# An antibody meets a HicB-like antitoxin

Let's begin with a tyrosine. It sat in a loop, just after a charged run of aspartate, arginine and aspartate, offering both an aromatic face and a hydroxyl group. It belonged to our target, the HicB-like antitoxin of toxin-antitoxin system domain-containing protein from Companilactobacillus mishanensis.

Here was the target: MKAVYPVTMIKCDRDYSPYYINIPDFDFSFHAENIVDAMETARQNICKRIMKLNREGKVIPKSNSIIPTTYQSDIITLIDIDTDKYLNLPEKKRFKVMF

And here was the starting antibody Fv: VH: QVQLQQSGPGLVKPSGTLSLTCAVSGAEISSYIEWSWVRQSPGRGLEWIGGIFPKGRADYSPSLKSRVTMSVDQPKNQFSLHLTSVTAADTAVYYCARLGDRASYWGQGTLVTVSS VL: DIQLTQSPSSLSVSVGDRVTITCRASQAINNFLAWYQQKPGKAPKLLLYAASKLASGVPSRFSGSGSGTDFTLTISSLQPEDFATYYCQHYLRLEFFGGGTKVEIK

The predicted pose of the binder on its target:
Amino acid sequence: MKAVYPVTMIKCDRDYSPYYINIPDFDFSFHAENIVDAMETARQNICKRIMKLNREGKVIPKSNSIIPTTYQSDIITLIDIDTDKYLNLPEKKRFKVMF
Amino acid sequence: QVQLQQSGPGLVKPSGTLSLTCAVSGAEISSYIEWSWVRQSPGRGLEWIGGIFPKGRADYSPSLKSRVTMSVDQPKNQFSLHLTSVTAADTAVYYCARLGDRASYWGQGTLVTVSS
Amino acid sequence: DIQLTQSPSSLSVSVGDRVTITCRASQAINNFLAWYQQKPGKAPKLLLYAASKLASGVPSRFSGSGSGTDFTLTISSLQPEDFATYYCQHYLRLEFFGGGTKVEIK
């Protein structure tokens, strides 16, 4: 499954994890050390959540290319995902999703 | 189910060091989630002390930053709090917690009394 | 630092009453505000996050509103199990708690 989702980031006063990331379509947030880690973590967590929703027979959020204009954030980006590429990674390299 | 179990002494002498440990079961400590210590006293209410990531990176409350350290023992799935140079003002119930935007998990609380 | 000021500090109310508790932030915090319930001898329990979203298992009689600096927690029809102390918390940058609001039986 290929899709895109918006991701917002705010730079915080934290010493070690200065980026707070929000993924509105999945109601998921996390802290990251840098933007590259934030984007990759977002991609992996979106894929894992889509696969969990699919296994549970629940509705998967539709692909969303609309940039949220009502969020006050420092960075807004679209993250592309491909769940088939995620499944093709060795299991030891897949990101563990924290729920 | 995620559970947090606290341990450590409930009595500390003035000028000493308060030390508490929190054991986590039902989840693995992760590099992408913060684990917190919070305290509560009658005069100050709930006060966040700090939060630590599993690799030992931590953020601390500005008011306590000079006296507090936290650590993680990933093999034991535990994280710890150390607060130095304690006074009577540090007497409180101390909680370990995983604070999150959808759920929170809290330890049972430990009353720590600072008295001579 | 961000200061959170709750009001009132306590309420005396009856079962079935509509209860409103306020939390004011010293500077704008968008919607990064949570509400906690605490009963004596127990750890706090998360009720709401992102100002208005219910945590898992929280009854729909709890609702939250606000953004920026002014936030409210509302209990539409108070139940016997709702007598407790309620705290607001900001959680984006560092973690900050309000002073609490004790909801007591009249």

Every complex was modeled and every binding outcome predicted, with nothing measured. I'll mark heavy-chain residues H: and light-chain residues L:, leave target residues unprefixed, and number each chain sequentially. Each design was built on, and compared with, the best so far, which I'll call the working design.

## Around the antibody's binding loops

Design 1 combined H:p.Glu34Asp + H:p.Arg57Val + H:p.Asp59Arg, and predicted affinity declined from the start. It shortened an acid in CDR-H1, while CDR-H2 lost one arginine and gained another. Neither this antibody nor the starting one could be placed reliably on the target, so contacts offered no explanation.

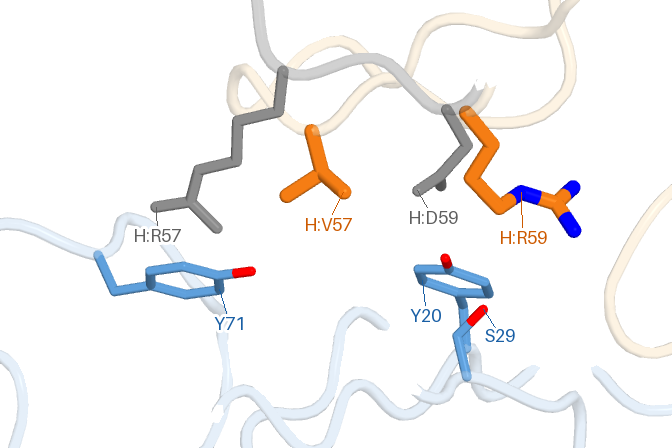
H:p.Arg57Val + H:p.Asp59Arg near Tyr20, Ser29 and Tyr71, with the old binder overlaid on the new pose, old side chains gray, new ones orange and target residues blue. In every panel, a dashed line is a polar contact in that particular model; a bond that most other predictions lack is treated as absent in the text.

Design 2 evaluated H:p.Tyr32Phe + H:p.Asp59Glu + L:p.Tyr91Leu + L:p.Arg93Trp, and this binder was predicted to bind more weakly. CDR-H1 lost a hydroxyl, the CDR-H2 acid grew longer, and CDR-L3 became greasier. Its position on the target remained uncertain.

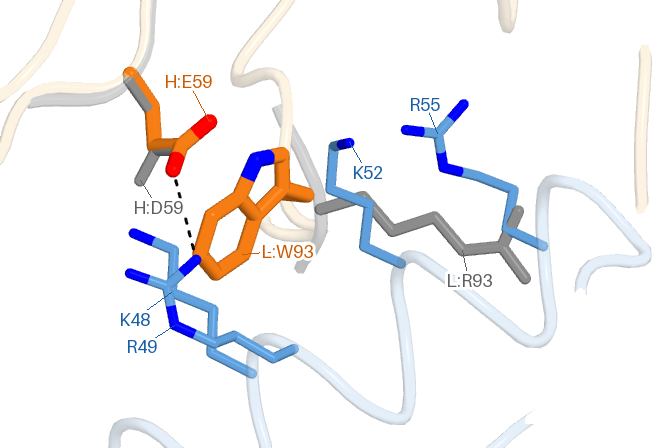
H:p.Asp59Glu + L:p.Arg93Trp near Lys48, Arg49, Lys52 and Arg55, old binder overlaid on the new pose.

Design 3, the H:p.Ser30Thr + H:p.Phe53Ala + H:p.Asp59Tyr + H:p.Arg102Pro mutant, was expected to bind less avidly. All three heavy-chain loops changed, with CDR-H2 trading one ring for another elsewhere and CDR-H3 taking a rigid proline. No dependable structure showed which change mattered.

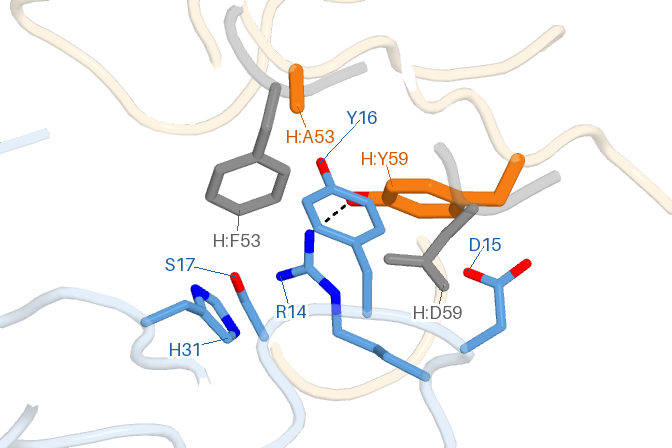
H:p.Phe53Ala + H:p.Asp59Tyr with Arg14, Tyr16 and His31.

For design 4, H:p.Tyr32Met + H:p.Asp101Trp + H:p.Arg102Lys, computed affinity fell. CDR-H1 exchanged a ring for a flexible chain, while CDR-H3 swapped an acid for a bulky indole and kept its neighboring positive charge. Again, there were no trustworthy contacts to read.

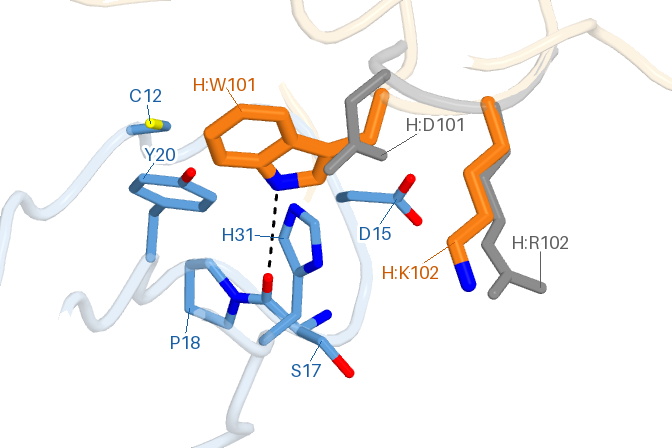
H:p.Asp101Trp + H:p.Arg102Lys near Cys12, Tyr20 and His31, old binder overlaid on the new pose.

Design 5 carried H:p.Asp59Tyr + L:p.Phe32Tyr + L:p.Tyr91Arg, and the prediction was a decline in affinity. A ring in CDR-H2, a hydroxyl in CDR-L1 and a positive charge in CDR-L3 left the binding mode unresolved.

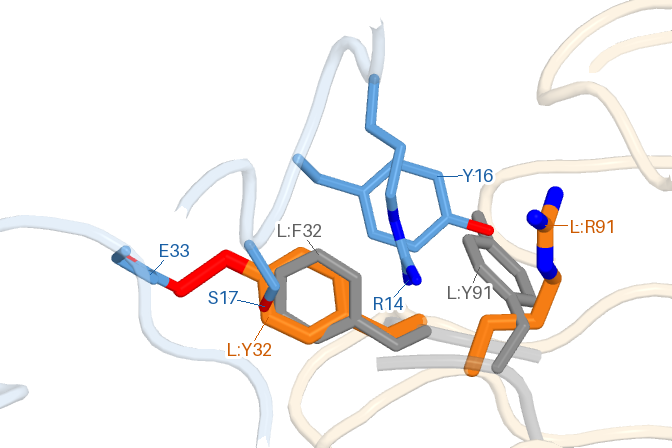
L:p.Phe32Tyr + L:p.Tyr91Arg near Arg14, Tyr16 and Glu33, old binder overlaid on the new pose.

Design 6 tested H:p.Glu28Asn + H:p.Glu34Ile + H:p.Arg98Ser + L:p.Tyr49Asn, and modeled binding was weaker. It stripped charges from CDR-H1 and CDR-H3 and a ring from the light-chain framework, without producing a convincing complex. The start remained our working design.

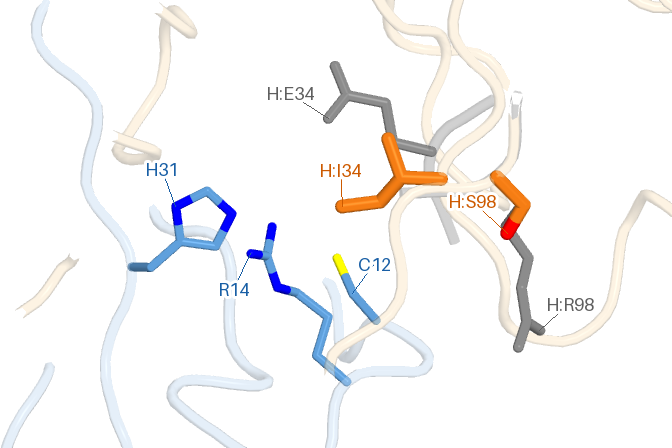
H:p.Glu34Ile + H:p.Arg98Ser near Cys12, Arg14 and His31, old binder overlaid on the new pose.

Design 7, the H:p.Lys55Ser + H:p.Asp59Gly + H:p.Gly100Thr + L:p.Asn30Arg mutant, was expected to bind far more avidly, and it became the working design. Now there was a credible complex, yet the new residues did little directly. In CDR-H2, H:Ser55 grazed Glu33 and H:Gly59 grazed Tyr16, our loop tyrosine. L:Arg30 in CDR-L1 just reached Ile10 and Gln72, and H:Thr100 in CDR-H3 had no consistent partner. Glycine may have made room for Tyr16, but the four substitutions arrived together, so none could claim the gain.

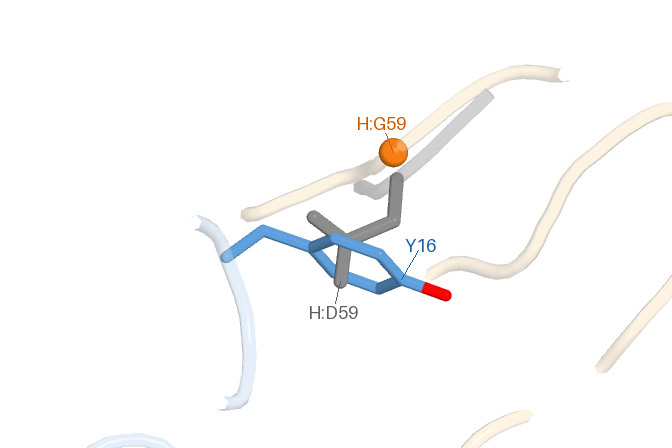
H:p.Asp59Gly beside Tyr16, old binder overlaid on the new pose.

## The Asp27 strand and the Arg14 loop

For design 8, H:p.Arg102Asn, predicted affinity rose, and the substitution was kept. In CDR-H3, the arginine had lain against Asp27 and Phe28, forming a salt bridge with Asp27 and hydrogen bonds to its backbone and to Ser29. Asparagine retained only the bond to the Asp27 backbone. Meanwhile, L:Arg30 settled against Tyr71 and formed a salt bridge with Asp74. Notice that the residue doing less locally was preferred, perhaps because a compact side chain fitted more easily beside this strand.

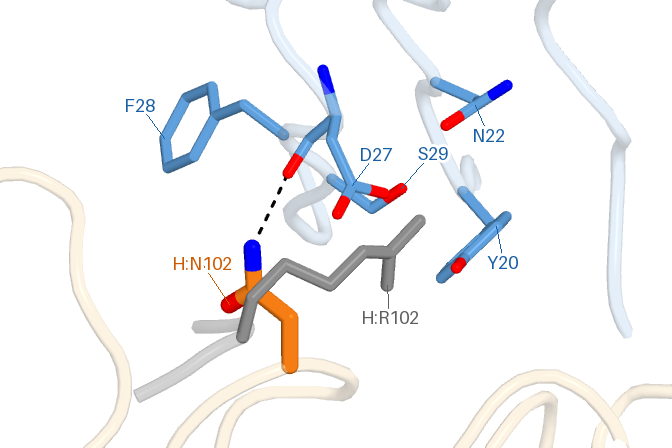
H:p.Arg102Asn with Asp27, Phe28 and Ser29.

Design 9 introduced L:p.Arg93Ser, a predicted improvement in affinity that also joined the working design. This CDR-L3 position gave up a salt bridge with Asp13, but still rested against it and still hydrogen-bonded to Arg14 through its own backbone. An exposed salt bridge may not have repaid the cost of immobilizing a long arginine.

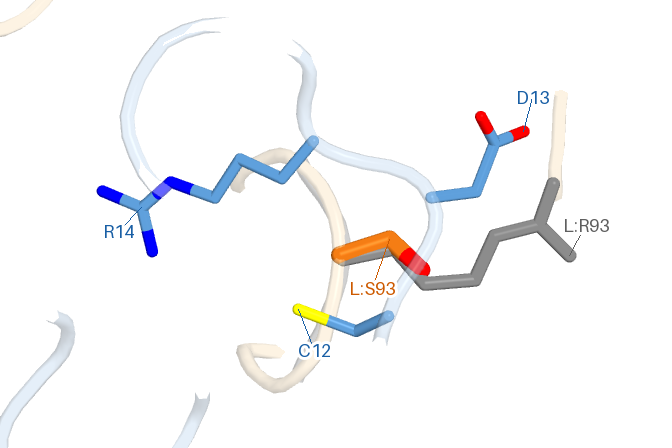
L:p.Arg93Ser with Cys12, Asp13 and Arg14.

Design 10 evaluated H:p.Asn102His, and this binder was computed to bind more weakly. Histidine abandoned the Asp27 backbone, leaning on Phe28 and hydrogen-bonding to Arg49 in a helix. The antibody shifted, H:Ile33 met Met98, and the bridge from L:Arg30 to Asp74 broke. The ring plausibly did not fit where the smaller amide had, and asparagine stayed.

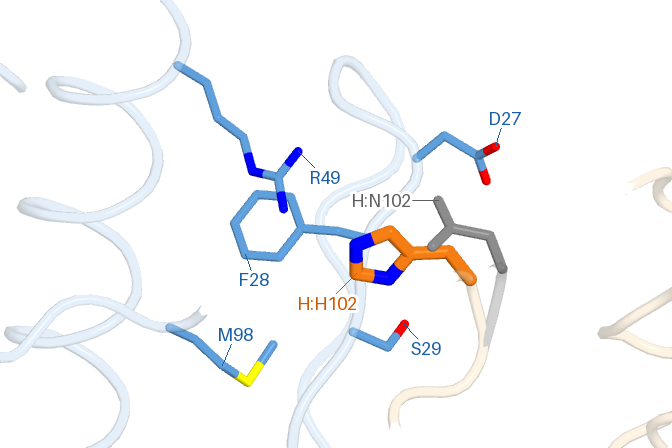
H:p.Asn102His with Asp27, Phe28, Arg49 and Met98.

## CDR-H1 and the surrounding loops

Design 11, the H:p.Ser30Arg + H:p.Glu34Phe + L:p.Arg30Leu + L:p.Ser93Tyr mutant, was expected to bind far less avidly. It could no longer be positioned with confidence, so consider what was replaced. H:Ser30 had no regular partner, but H:Glu34 had formed a salt bridge with Arg14 while touching and hydrogen-bonding to Tyr16. L:Arg30 had paired with Asp74, and L:Ser93 had sat against Asp13. Phenylalanine and leucine could not supply those charge pairs, one possible reason for the loss.

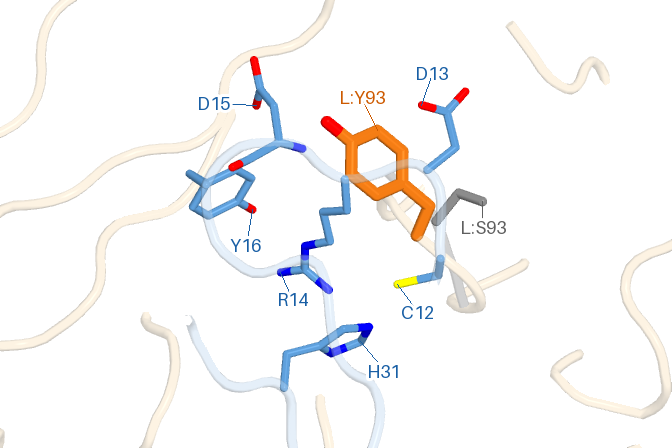
L:p.Ser93Tyr near Asp13, Arg14 and Tyr16, with the variant overlaid on the earlier pose.

For design 12, H:p.Tyr32Gly + H:p.Gly59Asp + L:p.Ser93Arg, modeled affinity fell sharply. H:Gly32 only brushed the helix residue Thr41, where tyrosine had rested, and L:Arg93 added nothing to serine's contacts. H:Asp59 looked productive, with a salt bridge to Arg14 and hydrogen bonds along the backbone from Asp15 to Ser17. But the antibody moved, and both H:Glu34 and H:Phe53 lost Tyr16. The aspartate may have displaced better partners for that loop.

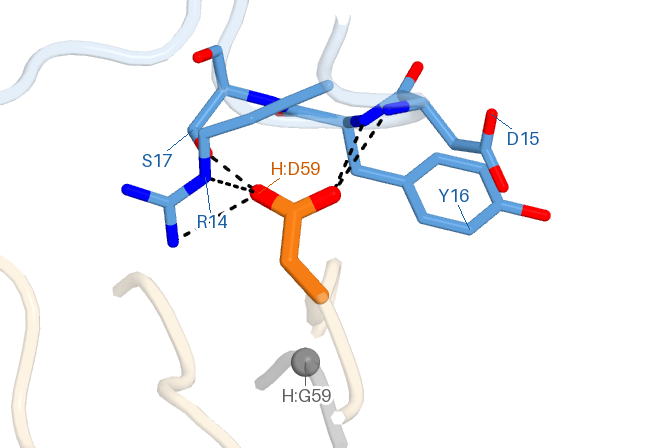
H:p.Gly59Asp with Arg14, Asp15, Tyr16 and Ser17.

Design 13 combined H:p.Ser31Asp + H:p.Tyr32Gln + H:p.Asp101Ile, and the prediction was a steep decline in affinity. H:Asp31 gained a salt bridge with Lys48, and H:Gln32 stayed against Thr41. In CDR-H3, H:Ile101 still touched Tyr20 and Ser29 but lacked the aspartate's hydrogen bonds to them. Leaving those hydroxyls unpartnered might have been costly in this arrangement, though the substitution was not tested alone.

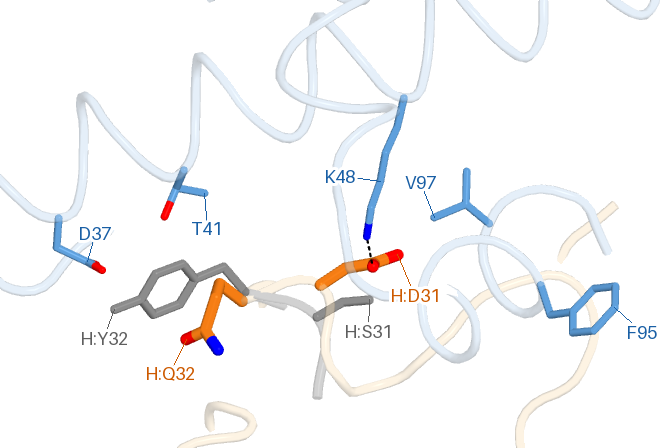
H:p.Ser31Asp + H:p.Tyr32Gln with Asp37, Thr41 and Lys48.

Design 14 tested H:p.Tyr32Phe + L:p.Arg30Lys + L:p.Leu92Val + L:p.Ser93Lys, and this binder was predicted to bind much more weakly. H:Phe32 met Asp37 in place of Thr41, and L:Lys30 exchanged Tyr71 and Asp74 for a hydrogen bond to the Gln72 backbone. L:Leu92 had covered Ile10, Cys12 and Tyr20, whereas the shorter valine reached only Tyr20 of that patch. L:Lys93 restored a salt bridge with Asp13, but the lost hydrophobic packing may have counted for more. Design 9 remained the working design.

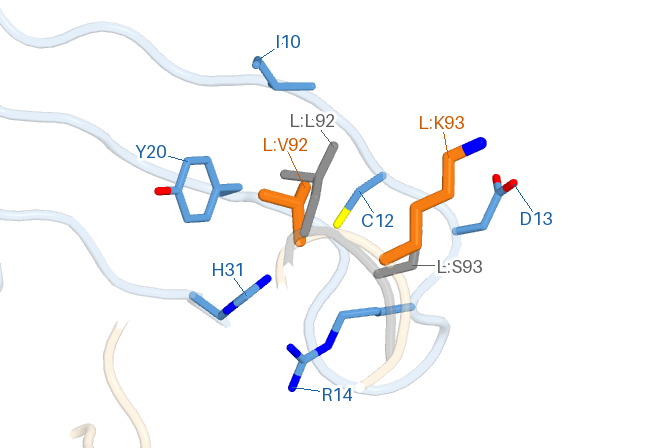
L:p.Leu92Val + L:p.Ser93Lys with Ile10, Cys12, Asp13 and Tyr20.

## Across the target's strands

Design 15, the H:p.Tyr32Gly + H:p.Asp101Ile + H:p.Asn102Pro mutant, was expected to bind more avidly, and all three substitutions were carried forward. The antibody shifted. H:Ile101 bonded to Ser29 backbone to backbone, replacing the aspartate's contacts with Tyr20 and Ser29, and H:Pro102 rested on Asp27 where asparagine had hydrogen-bonded. H:Gly32 scarcely reached Thr41, but its neighbor H:Ile33 gained Phe28 and Phe30, and H:Phe53 gained Ala32. The bridge from L:Arg30 to Asp74 was lost.

Each of these replacement residues had already appeared in a losing design. Together, perhaps, a trimmed CDR-H1 and a stiffer CDR-H3 let the heavy chain settle onto the strand.

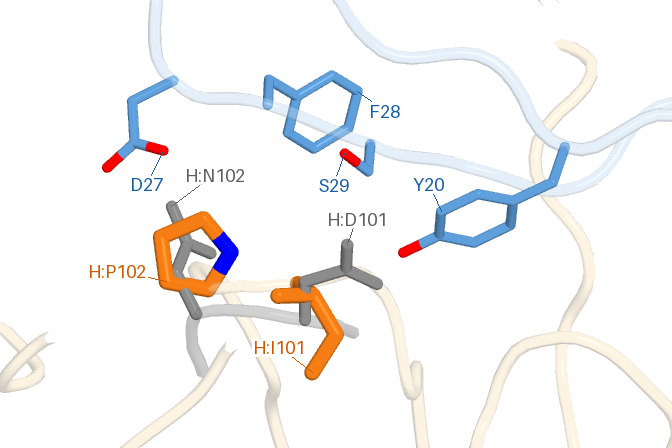
H:p.Asp101Ile + H:p.Asn102Pro with Tyr20, Asp27, Phe28 and Ser29.

For design 16, H:p.Gly32Ser + H:p.Pro102Trp + L:p.Leu94Tyr, computed affinity fell a long way. The new side chains all found partners: H:Ser32 met Thr41, H:Trp102 spread over Phe28, Ser29, Phe30 and Phe99, and L:Tyr94 in CDR-L3 kept Arg14 while adding Tyr16 and a hydrogen bond to Asp15. However, H:Ile33 and H:Thr100 lost Phe28, and the backbone bond from H:Ile101 to Ser29 disappeared. My inference was that tryptophan crowded its neighbors off the strand.

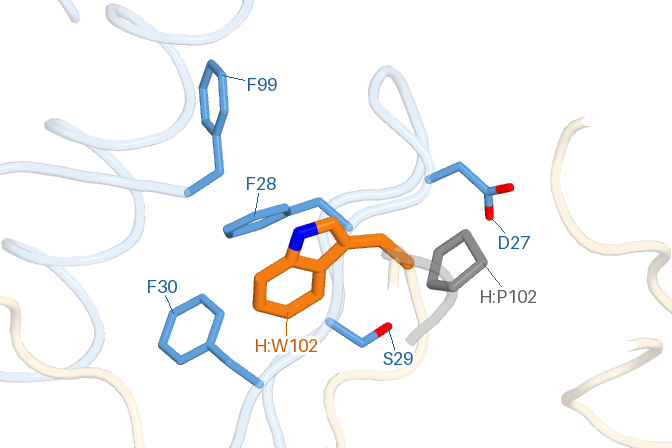
H:p.Pro102Trp with Phe28, Ser29, Phe30 and Phe99.

Design 17 carried H:p.Gly59Met + L:p.Phe32Gln + L:p.Leu94Gln, and predicted affinity declined severely. L:Phe32 in CDR-L1 had covered Ile10 and Tyr20, L:Leu94 had lain along Arg14, and H:Gly59 had skimmed Tyr16. Making two hydrophobic residues polar while filling the space beside Tyr16 could have undone the fit, but no reliable complex was available to check.

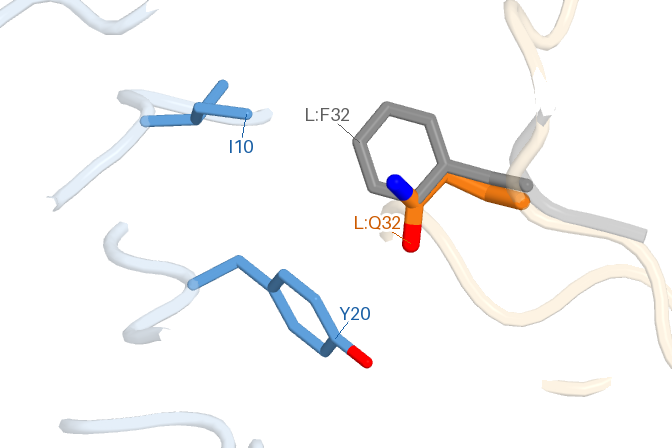
L:p.Phe32Gln near Ile10 and Tyr20, with the variant overlaid on the earlier pose.

## The whole interface

The best overall was design 15, with a confidently modeled interface and far stronger predicted binding than the start. It carried H:p.Tyr32Gly + H:p.Lys55Ser + H:p.Asp59Gly + H:p.Gly100Thr + H:p.Asp101Ile + H:p.Arg102Pro + L:p.Asn30Arg + L:p.Arg93Ser.

Here was its sequence: VH: QVQLQQSGPGLVKPSGTLSLTCAVSGAEISSGIEWSWVRQSPGRGLEWIGGIFPSGRAGYSPSLKSRVTMSVDQPKNQFSLHLTSVTAADTAVYYCARLTIPASYWGQGTLVTVSS VL: DIQLTQSPSSLSVSVGDRVTITCRASQAIRNFLAWYQQKPGKAPKLLLYAASKLASGVPSRFSGSGSGTDFTLTISSLQPEDFATYYCQHYLSLEFFGGGTKVEIK

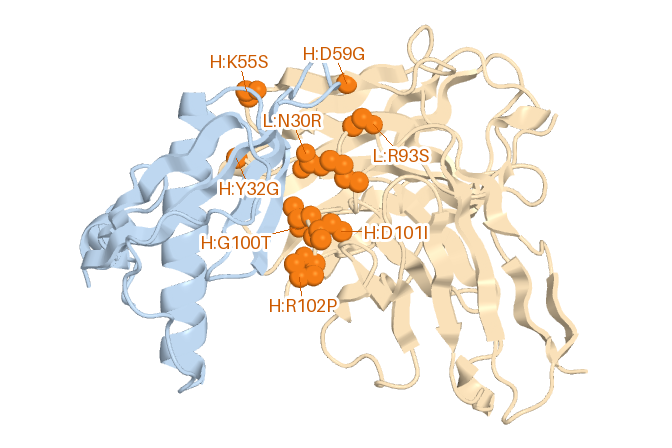
The final complex, with the target pale blue, the binder pale orange and side chains that differ from the start as orange spheres.

So what did this target want? At the Arg14 and Tyr16 loop, the predictions favored a design that combined acids with nonpolar walls. H:Glu34 and L:Glu95 paired with Arg14, with L:Leu94 alongside, while H:Glu34, H:Trp48, H:Phe53 and H:Arg57 surrounded Tyr16. Nearby, H:Ser55 hydrogen-bonded to Glu33.

On the strands, they favored hydrophobic cover and backbone bonding. L:Phe32 and L:Leu92 covered Ile10 and Tyr20, helped at Tyr20 by L:Tyr91, while H:Ile33 and H:Thr100 lay against Phe28 and Phe30, and H:Ile101 paired with the Ser29 backbone.

They also favored compact residues: H:Gly59, L:Ser93, and either H:Asn102 or, alongside H:Gly32 and H:Ile101, H:Pro102. Only H:102 and L:93 were varied alone, so the other preferences were less certain. The predictions argued against bulk at H:59, H:102 and L:93, against removing the H:Glu34 acid, and against making the light chain's hydrophobic contacts shorter or polar. Above all, they gave no reason to chase an extra salt bridge or ring at the expense of what its neighbors already held.